# Reading an Interface Change by Change: A Minibinder on a Bacterial Racemase-Family Protein

The target is an aspartate/glutamate racemase family protein from bacteria, possibly one domain of a longer chain. The binder is a 73-residue minibinder.

Target sequence: MTVAAGGAPIGGAAVGILMLDARFPRVPGDMGNGDTWPFPVLYEIVRGATPERVVRRRAEGLDGAFLDAARRLVDCGARAVTTVCGFLSLFQSELAARAGVPVASSTLMQVPALDRMLPPGKRTGVVTVSRESLWDDHFTAVGASPHTPLAGKQWGPEQHRRQI

Starting binder sequence: DREYFDIDADEVFDYVDKNRDKILKEGIDALESLLKALKDSNLSDEQKELIILYMKIPIIQYLYNRIYIIVIN

In silico complex, binder last:
Amino acid sequence: MTVAAGGAPIGGAAVGILMLDARFPRVPGDMGNGDTWPFPVLYEIVRGATPERVVRRRAEGLDGAFLDAARRLVDCGARAVTTVCGFLSLFQSELAARAGVPVASSTLMQVPALDRMLPPGKRTGVVTVSRESLWDDHFTAVGASPHTPLAGKQWGPEQHRRQI
Amino acid sequence: DREYFDIDADEVFDYVDKNRDKILKEGIDALESLLKALKDSNLSDEQKELIILYMKIPIIQYLYNRIYIIVIN
């Protein structure tokens, strides 16, 4: 059982979470189960925003739906908005400009910061659930280099199978 | 012209999935320690809210965005 020890000390600053339209059980520990978090979170499911549409079809036509959902979260008390899906980096500029609270659309927002922190000989790499689905635009939308090294699920690279 | 690097992506995802509860607990414990210190501070309510935001969001993103950022050579 996750202890709600942060309820009193961290109450009052609700994080709004934009959810994809995916239907599966919400067990404890899952993002979509409110008992996972010891601090207030608000959820908004974006109807029609299926994982296939967001990931494989670059969330085509969904920018308005995500903005409306972000605004509903803010209307309900969210002081910041984040998402369940890192592929939503595509919407960073629009959401940040129009939602009225801070927006962190994607883990990819961390790439520019790490690039600036790393010593010579070290680089930031990204591992994704779908290597073919993460395009240059996903990186540049959050100020990250489109040349950021990428790995991910799909047919495994020959090197992984040989394992030196 | 996309640059790729060699890593077993299934192992990365499996590690995070298997360790999600532990990683979440560690992040929450760190957040609780910081919030305890903030109670004794002269920081404004706005500053406290920003700090809280920055601590909560990376925890959520790391565990659930299905994109992991790592350091490579």

## The site and the starting interface

Both the structures and the binding outcomes described here are computed from models of the target and binder together; nothing has been measured.

The binder has two strands and two long helices. Its first strand pairs with the target's Leu150 through Glu3 and Phe5, and Glu3 also forms a salt bridge with Arg123. Its second strand, Tyr68 to Ile72, runs along target residues 123 to 127. Helix 1 passes over Val127 to Val129, then reaches Trp37, Pro38 and Phe39. Helix 2 crosses a largely nonpolar patch around Val15, Trp37, Phe39 and Thr82, and the loop after it sits among Thr83, Gly86 and Thr107.

Each step below introduces two changes into the best design so far, called the parent. The starting design is the first parent.

## Step 1: F5Y and E49V

Phe5, in strand 1, lies against the target's Gly125, Val126, Val127, Pro149, Leu150 and Ala151, and its backbone pairs with Leu150. Glu49, in helix 2, forms a salt bridge with Arg79.

When F5Y and E49V are introduced, the complex with the target is predicted to be weaker, so the parent stays. The whole binder shifts in the model. Tyr5 now hydrogen-bonds to Arg123 and touches Pro149, but loses its pairing with Leu150. Val49 rests on Ala80. A likely reason is that valine, being uncharged, cannot replace the salt bridge, though the change at position 5 may matter as much.

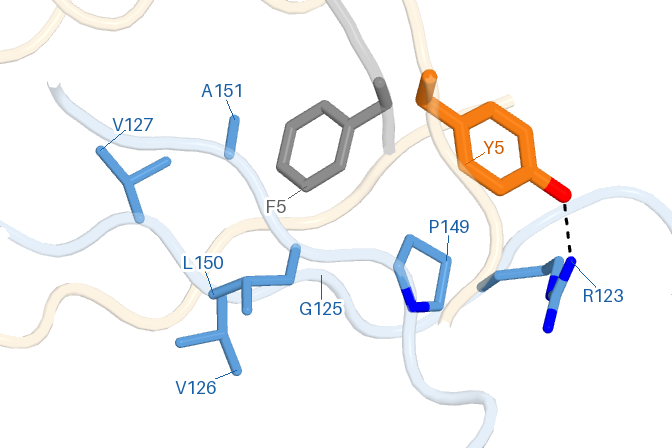
F5Y in strand 1, near the target's Arg123, Pro149 and Leu150; the old side chain is gray, the new one orange and the target's residues blue. These views use one predicted model apiece and draw its polar contacts as dashes; a bond that most other predictions lack is treated as absent in the text.

## Step 2: F5Y and E49L

The same two positions change again: Phe5 in its nonpolar groove, and Glu49 opposite the target's Arg79. Leucine is a larger nonpolar side chain than valine.

Owing to F5Y and E49L, the complex is expected to weaken, and the parent is kept. The model does not place this variant reliably enough for its new contacts to be read. Leucine also lacks the charge to hold Arg79, which may contribute, but the two changes cannot be separated.

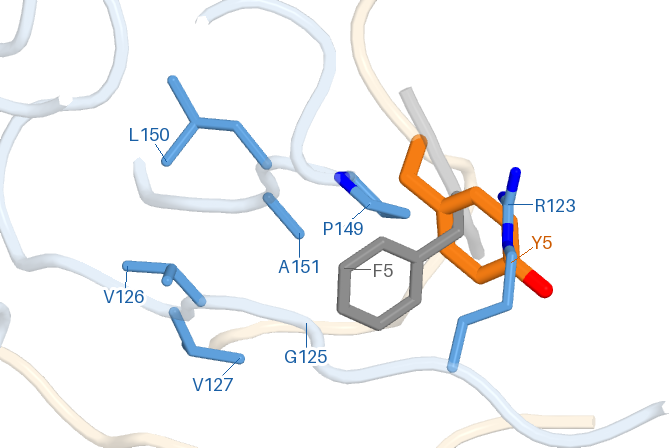
F5Y in strand 1, with the target's Arg123, Val126, Val127, Pro149 and Leu150.

## Step 3: Y68D and I70P

Both residues are in strand 2. Tyr68 pairs with the target's Val127, backbone to backbone. Ile70 pairs with Gly125 in the same way, and its side chain touches Gly125 and Val127.

After Y68D and I70P, the binder is predicted to show a loss in affinity relative to the parent, which remains in place. Yet both new residues keep the contacts listed for the old ones. Only small shifts appear elsewhere, such as Ile60 leaving Thr82. The contacts therefore do not explain the result; proline's general unsuitability for strands is one possibility.

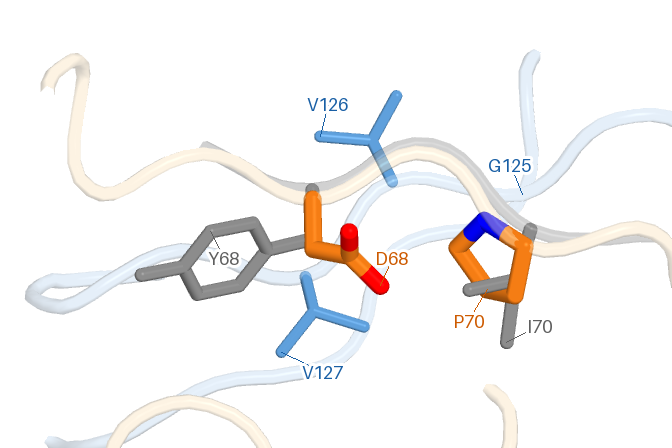
Y68D and I70P in strand 2, beside the target's Gly125, Val126 and Val127.

## Step 4: F13W and I52D

Phe13, in helix 1, packs against the target's Thr128, Val129 and Lys153. Ile52, in helix 2, has no steady contact with the target.

It is binding to the target that is assessed for the F13W and I52D variant; the model has it binding less strongly than the parent, which is retained. Trp13 keeps all of Phe13's contacts and adds Val127, while the neighboring Val12 loses Val127. Asp52 touches nothing on the target. The contacts offer no clear cause for the loss.

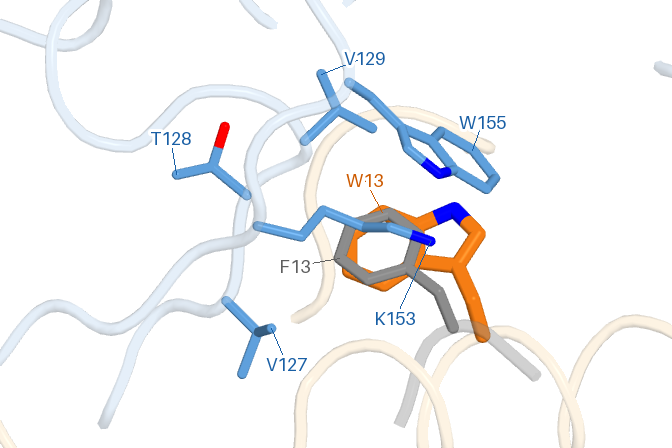
F13W in helix 1, near the target's Val127, Thr128, Val129, Lys153 and Trp155.

## Step 5: D8Q and I57W

Asp8, in the loop before helix 1, makes no steady target contact. Ile57, in helix 2, packs on the target's Thr82 and Ala104.

In terms of binding the target, D8Q and I57W presumably make the binder inferior to the parent, which carries on unchanged. Gln8 still touches nothing. Trp57 spreads over Ala80, Val81, Thr82, Pro102 and Ala104, but Ile69 loses Gln110 and Val111. Perhaps the much larger side chain gains its own contacts at its neighbors' expense.

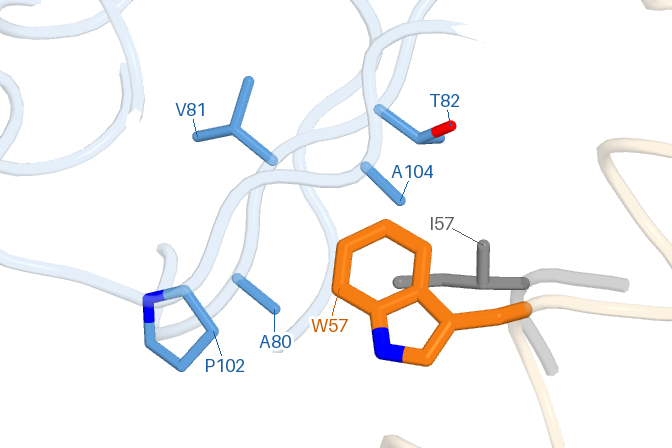
I57W in helix 2, with the target's Ala80, Val81, Thr82, Pro102 and Ala104.

## Step 6: A9L and I67H

Ala9, at the start of helix 1, rests on the target's Gly152 and Lys153. Ile67, in the loop before strand 2, fits among Gly86, Phe87, Leu108 and Leu134.

With A9L and I67H, the predicted hold of the binder on the target loosens, and the parent stays. Leu9 keeps the contacts of Ala9. His67 leaves the pocket and only grazes Lys122 and Arg123, and Asp10 loses its salt bridge with Lys153. Histidine is probably too polar for a pocket lined by Phe87 and two leucines.

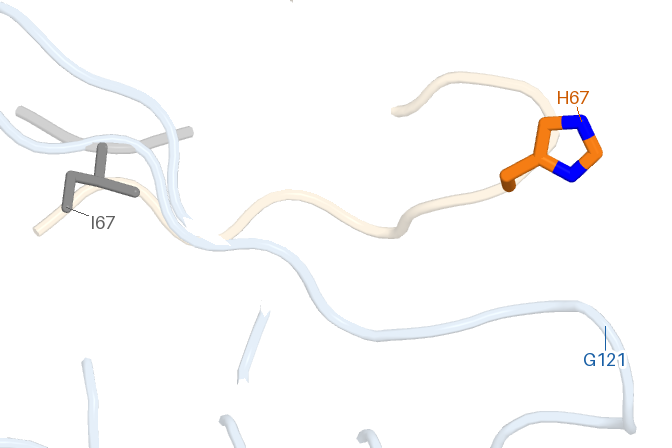
I67H in the loop before strand 2, with the target's Gly121, the old binder laid onto the new pose.

## Step 7: E49R and I67N

Glu49 holds the target's Arg79 by a salt bridge, and Ile67 fills the pocket of Gly86, Phe87, Leu108 and Leu134.

When E49R and I67N are introduced, the complex with the target is predicted to be far weaker, so the parent is unchanged. The modeled position is too uncertain to give new contacts. Arginine opposite Arg79 would set like charges against each other, and asparagine is polar where isoleucine was not. Either could contribute to the large loss.

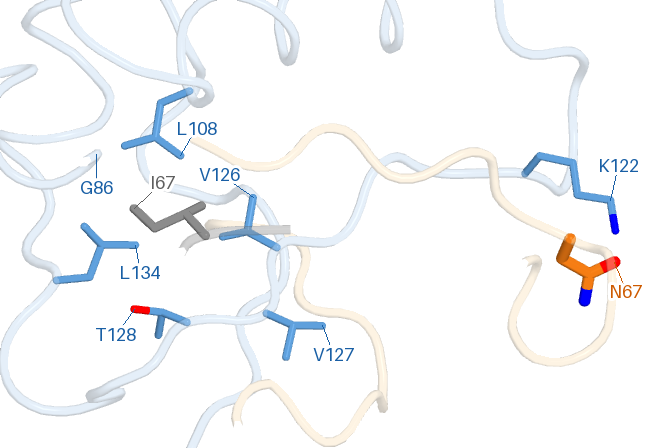
I67N near the target's Gly86, Leu108, Lys122 and Leu134, the variant laid onto the earlier design's pose.

## Step 8: Q61H and I72H

Gln61, in helix 2, uses its side chain to hydrogen-bond to the backbone of the target's Ala104 and Ser106, while its own backbone bonds to Thr107. Ile72, in strand 2, pairs with Arg123 and packs on Arg123 and Pro149.

Owing to Q61H and I72H, the complex is expected to weaken, and neither change is carried forward. His61 bonds to Thr82 and the backbone of Ala104, but no longer to Ser106 or Thr107. His72 keeps the contacts of Ile72. The lost hydrogen bonds at position 61 are a plausible cause.

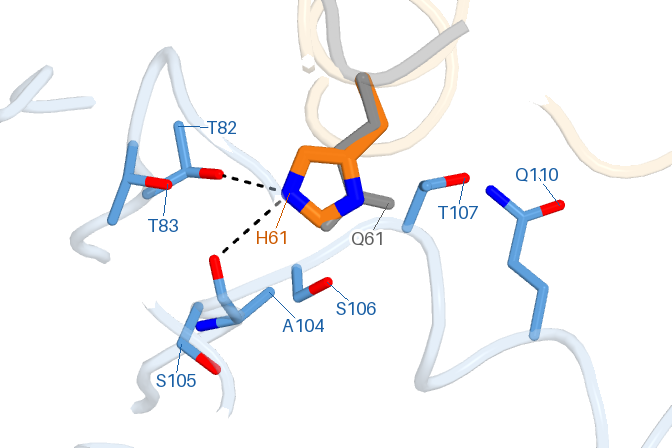
Q61H in helix 2, near the target's Thr82, Ala104, Ser106 and Thr107.

## Step 9: I60P and Y68W

Ile60, in helix 2, packs on the target's Val15, Ile17, Met31, Trp37, Phe39 and Thr82. Tyr68 pairs with Val127 through its backbone.

After I60P and Y68W, the binder is predicted to show a loss in affinity relative to the parent, which stays. Pro60 has no steady target contact, and nearby Tyr64 loses Trp37. Trp68 keeps its pairing with Val127. The likeliest reason is at position 60, where a nonpolar anchor disappears and proline tends to disturb a helix.

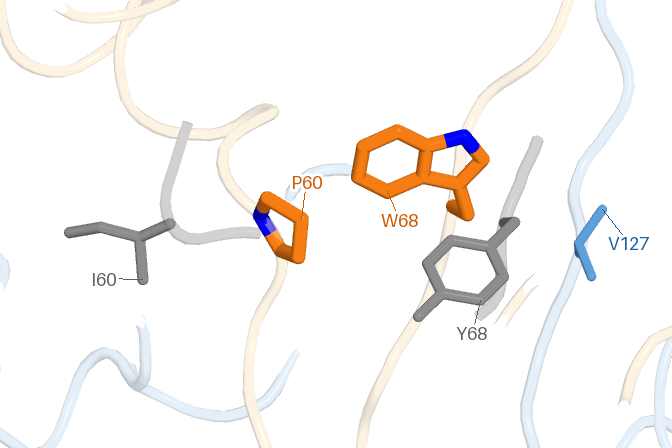
I60P and Y68W, with the target's Val127, the old binder laid onto the new pose.

## Step 10: F5P and F13M

Phe5 lines the groove from the target's Gly125 to Ala151 and pairs with Leu150. Phe13 packs on Thr128, Val129 and Lys153.

It is binding to the target that is assessed for the F5P and F13M variant; it is predicted to bind about as strongly as the parent, which is kept. Pro5 touches only Pro149 and Leu150 and loses the backbone pairing. Met13 keeps all of Phe13's contacts, perhaps because it too is large and nonpolar. New contacts elsewhere, including Lys56 to the backbone of Gly11, may offset the losses.

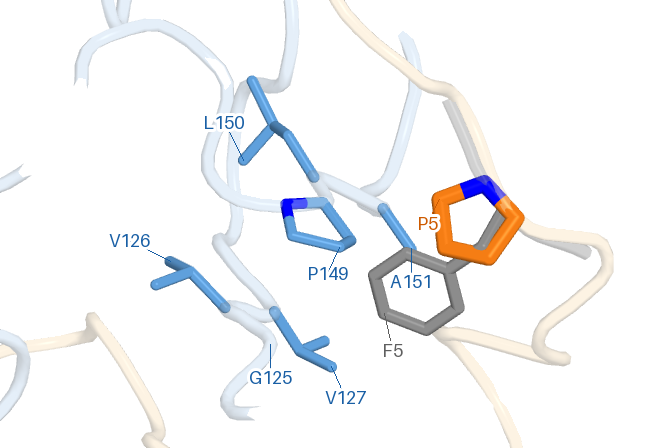
F5P in strand 1, with the target's Gly125, Val126, Val127, Pro149 and Leu150.

## Step 11: F5Y and L31F

Phe5 sits in its groove as before. Leu31, in helix 1, packs on the target's Phe39.

In terms of binding the target, F5Y and L31F presumably make the binder inferior to the parent, which remains. Tyr5 keeps its pairing with Leu150 this time, but its side chain touches only Pro149. Phe31 still packs on Phe39. The added hydroxyl may suit the nonpolar groove poorly, although the change at position 31 cannot be ruled out.

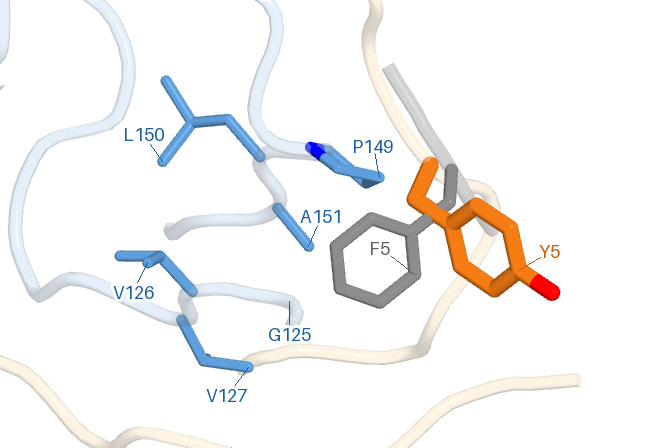
F5Y in strand 1, beside the target's Val126, Val127, Pro149, Leu150 and Ala151.

## Step 12: F5L and L24Q

Phe5 occupies the same groove. Leu24, in helix 1, packs on the target's Trp37.

With F5L and L24Q, the predicted hold of the binder on the target loosens, and the parent is retained. Leu5 keeps its backbone pairing and touches Pro149, Leu150 and Ala151, but no longer reaches Gly125, Val126 or Val127. Gln24 trades Trp37 for a hydrogen bond to the backbone of Thr36. Leucine's smaller side chain probably fills less of the groove, while the polar glutamine gives up a nonpolar contact.

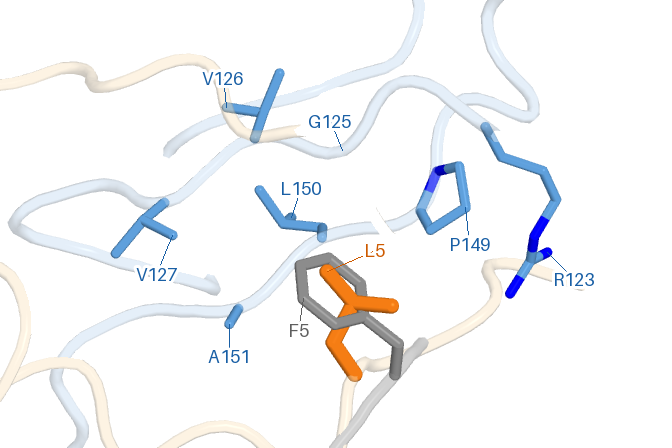
F5L in strand 1, with the target's Gly125, Val126, Val127, Pro149 and Leu150.

## Step 13: R2K and N65Q

Arg2, near the start of the chain, forms a salt bridge with the target's Asp136, touches Phe139 and Leu150, and bonds to the backbone of Pro146. Asn65, in the loop after helix 2, bonds to Thr107 and to the backbone of Thr83 and Thr107, and pairs with Gly86.

When R2K and N65Q are introduced, the complex with the target is predicted to be tighter. Both changes are carried forward in a new parent. Lys2 keeps the salt bridge and the bond to Pro146. Gln65 gives up Gly86 but bonds to Thr83, Thr107 and the backbone of Ser105, and packs on Val84, Cys85 and Ser106. Its longer side chain may simply reach more polar partners, though the share due to R2K is unknown.

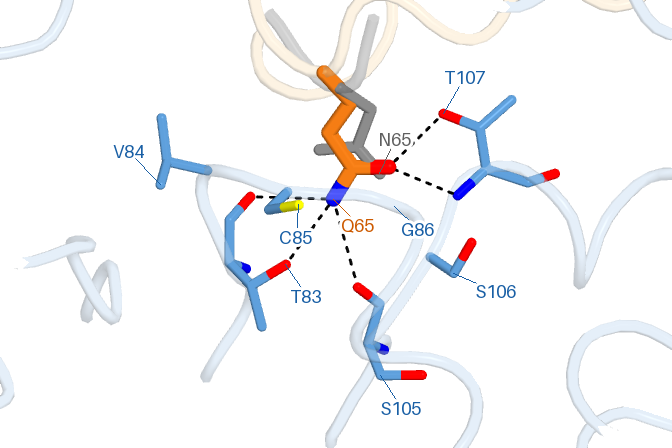
N65Q in the loop after helix 2, among the target's Thr83, Val84, Cys85, Ser105 and Thr107.

## Step 14: L31R and I69L

In the new parent, Leu31 packs on the target's Ile10 and Phe39. Ile69, in strand 2, touches Thr107 and Leu114.

Owing to L31R and I69L, the complex is expected to weaken greatly, and the parent stays. Arg31 has no steady target contact, and Leu24 and Ile28 lose neighbors too. Leu69, by contrast, gains Gln110, Val111 and Thr124. That points to position 31, where a charged side chain replaces a nonpolar one, but it does not prove it.

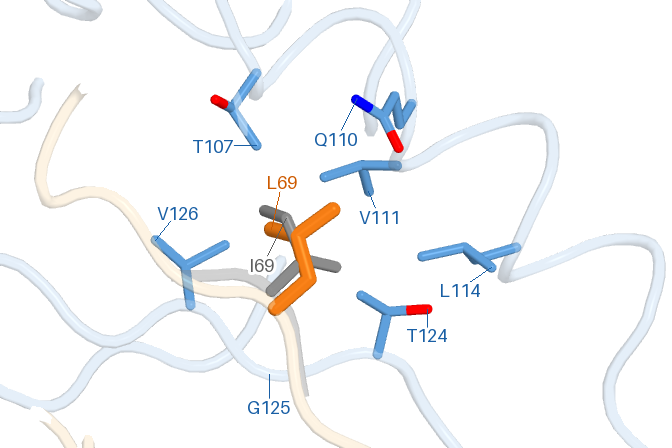
I69L in strand 2, near the target's Thr107, Gln110, Val111, Leu114 and Thr124.

## Step 15: Q61L and L63I

Gln61 now bonds to the target's Thr82 and the backbone of Ala104. Leu63, also in helix 2, packs on Trp37.

After Q61L and L63I, the binder is predicted to show a large loss in affinity relative to the parent, which is unchanged. Leu61 packs on Ser106 and Thr107 but, being nonpolar, cannot replace the hydrogen bonds. Ile63 loses Trp37. Either loss could matter.

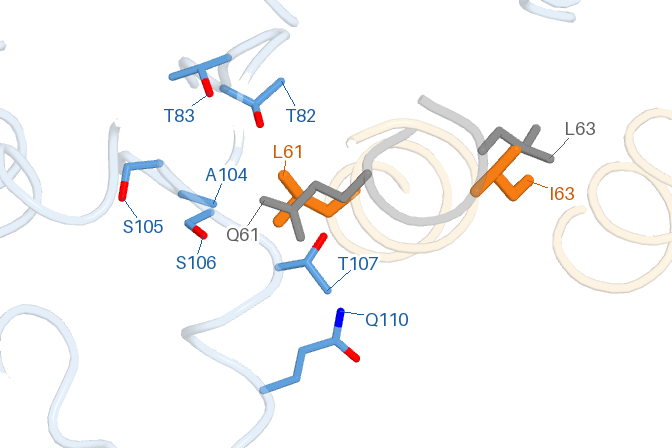
Q61L and L63I in helix 2, with the target's Thr82, Ala104, Ser106 and Thr107.

## Step 16: I60L and Q65H

Ile60 packs on the target's Val15, Ile17, Trp37 and Phe39. Gln65 holds its network around Thr83, Ser105 and Thr107.

It is binding to the target that is assessed for the I60L and Q65H variant; it is predicted to bind far less strongly than the parent, which is kept. Leu60 touches only Trp37. His65 still bonds to backbone at Thr83 and Thr107, and now at Gly86, but loses Ser105 and the side chains of both threonines. The poorer nonpolar packing and thinner polar network may both contribute.

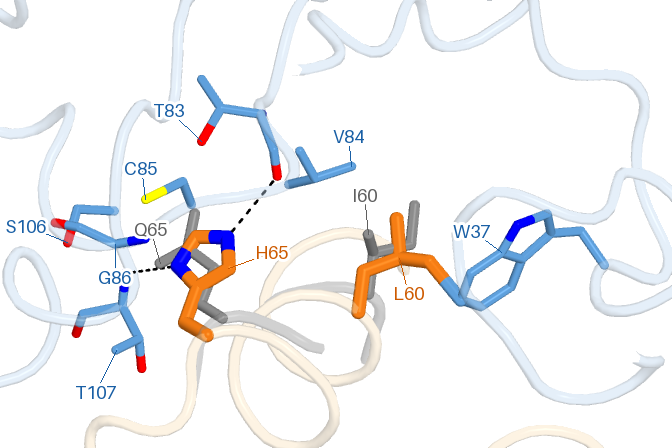
I60L and Q65H, with the target's Trp37, Thr83, Cys85, Gly86 and Thr107.

## Step 17: D10N and Q61G

Asp10, in helix 1, forms a salt bridge with the target's Lys153. Gln61 bonds to Thr82 and the backbone of Ala104.

In terms of binding the target, D10N and Q61G presumably make the binder inferior to the parent, which carries on. Asn10 keeps a hydrogen bond to Lys153 but not the charge pairing. Gly61 makes only slight contact with Thr107. With no side chain, glycine cannot make glutamine's bonds, a likely part of the loss.

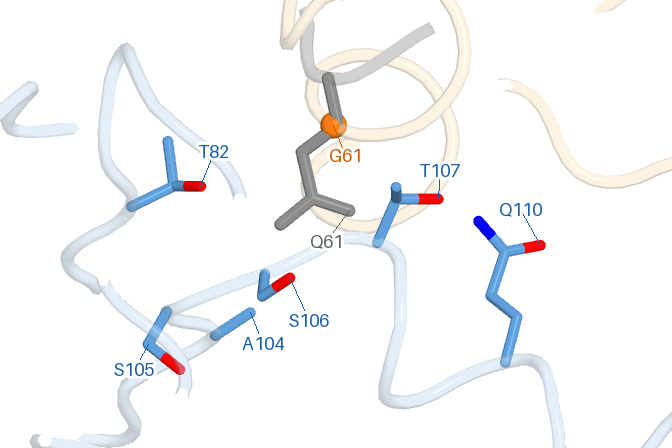
Q61G in helix 2, near the target's Thr82, Ala104, Ser106 and Thr107.

## Step 18: L35E and P58Q

Leu35, in helix 1, packs on the target's Ile10. Pro58, in helix 2, has no steady target contact.

With L35E and P58Q, the predicted hold of the binder on the target tightens greatly, and both changes enter a new parent. Glu35 touches nothing on the target, while Gln58 hydrogen-bonds to Gln110. Phe13 regains Val127, Leu50 reaches Pro102 and Ile57 touches Thr82; Lys2 loses Leu150. The new polar contact at position 58 may help, but the contacts alone hardly account for so large a gain.

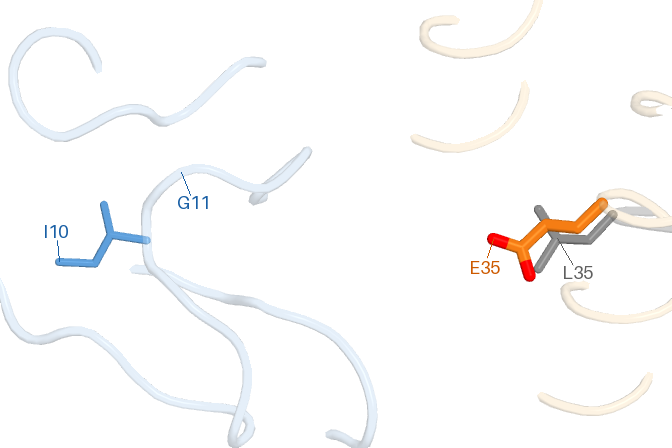
L35E in helix 1, near the target's Ile10 and Gly11.

## Step 19: R66G and V71P

Arg66, in the loop before strand 2, packs on the target's Val129 and lies close to Lys153, which has the same charge. Val71, in strand 2, packs on Leu118 and Lys122.

When R66G and V71P are introduced, the complex with the target is predicted to be about as tight as before, so the parent stays. Gly66 pairs through its backbone with Val129 and Gln163, and Pro71 keeps only Leu118. Relief from the like charge may be balanced by contacts lost elsewhere, including Leu24 with Trp37.

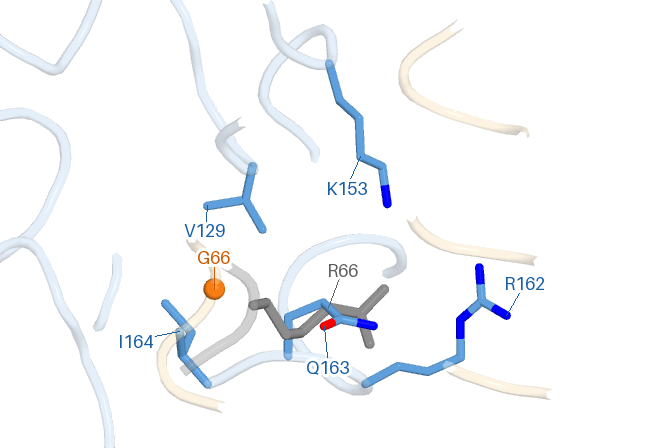
R66G in the loop before strand 2, with the target's Val129, Lys153 and Gln163.

## The best design

The best design overall is the parent from step 18. It carries R2K, N65Q, L35E and P58Q, and is predicted to bind far more strongly than the starting design.

Final binder sequence: DKEYFDIDADEVFDYVDKNRDKILKEGIDALESLEKALKDSNLSDEQKELIILYMKIQIIQYLYQRIYIIVIN

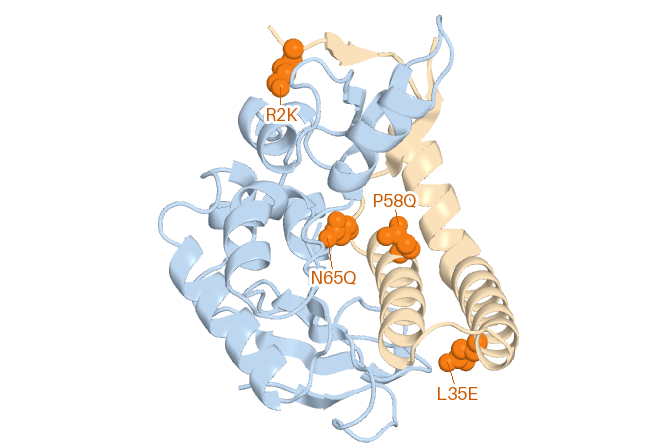
The whole final complex, with the target pale blue, the binder pale orange and the side chains that differ from the start shown as orange spheres.

## What this target wants from a binder

The predictions favor a large nonpolar side chain at position 5, in the groove around Val126, Pro149 and Leu150. Tyrosine and leucine come out weaker there, always alongside another change, while proline with F13M holds level. Position 13 seems to accept phenylalanine or methionine.

In helix 2, isoleucine at position 60 suits the patch of Val15, Trp37 and Phe39; proline and leucine both accompany losses. Leucine at 31 likewise suits Phe39, and arginine there looks especially risky. Isoleucine at 67 fits its nonpolar pocket better than the polar histidine or asparagine appear to.

Polar positions need matching partners. Glutamine at 61 serves Thr82 and Ala104, and histidine, leucine and glycine all accompany weaker predictions. Glutamine at 65 appears better than asparagine or histidine among Thr83, Ser105 and Thr107. Glutamate at 49 answers Arg79, and aspartate at 10 answers Lys153.

What to avoid, then, is polarity in the nonpolar pockets, lost charge pairs, and proline within helix 2. More contact is not enough by itself: tryptophan at 13 or 57 touches more of the target, yet both variants are predicted to be weaker. Because every step pairs two changes, these remain leanings, not proofs, and the large gain with L35E and P58Q belongs to the pair.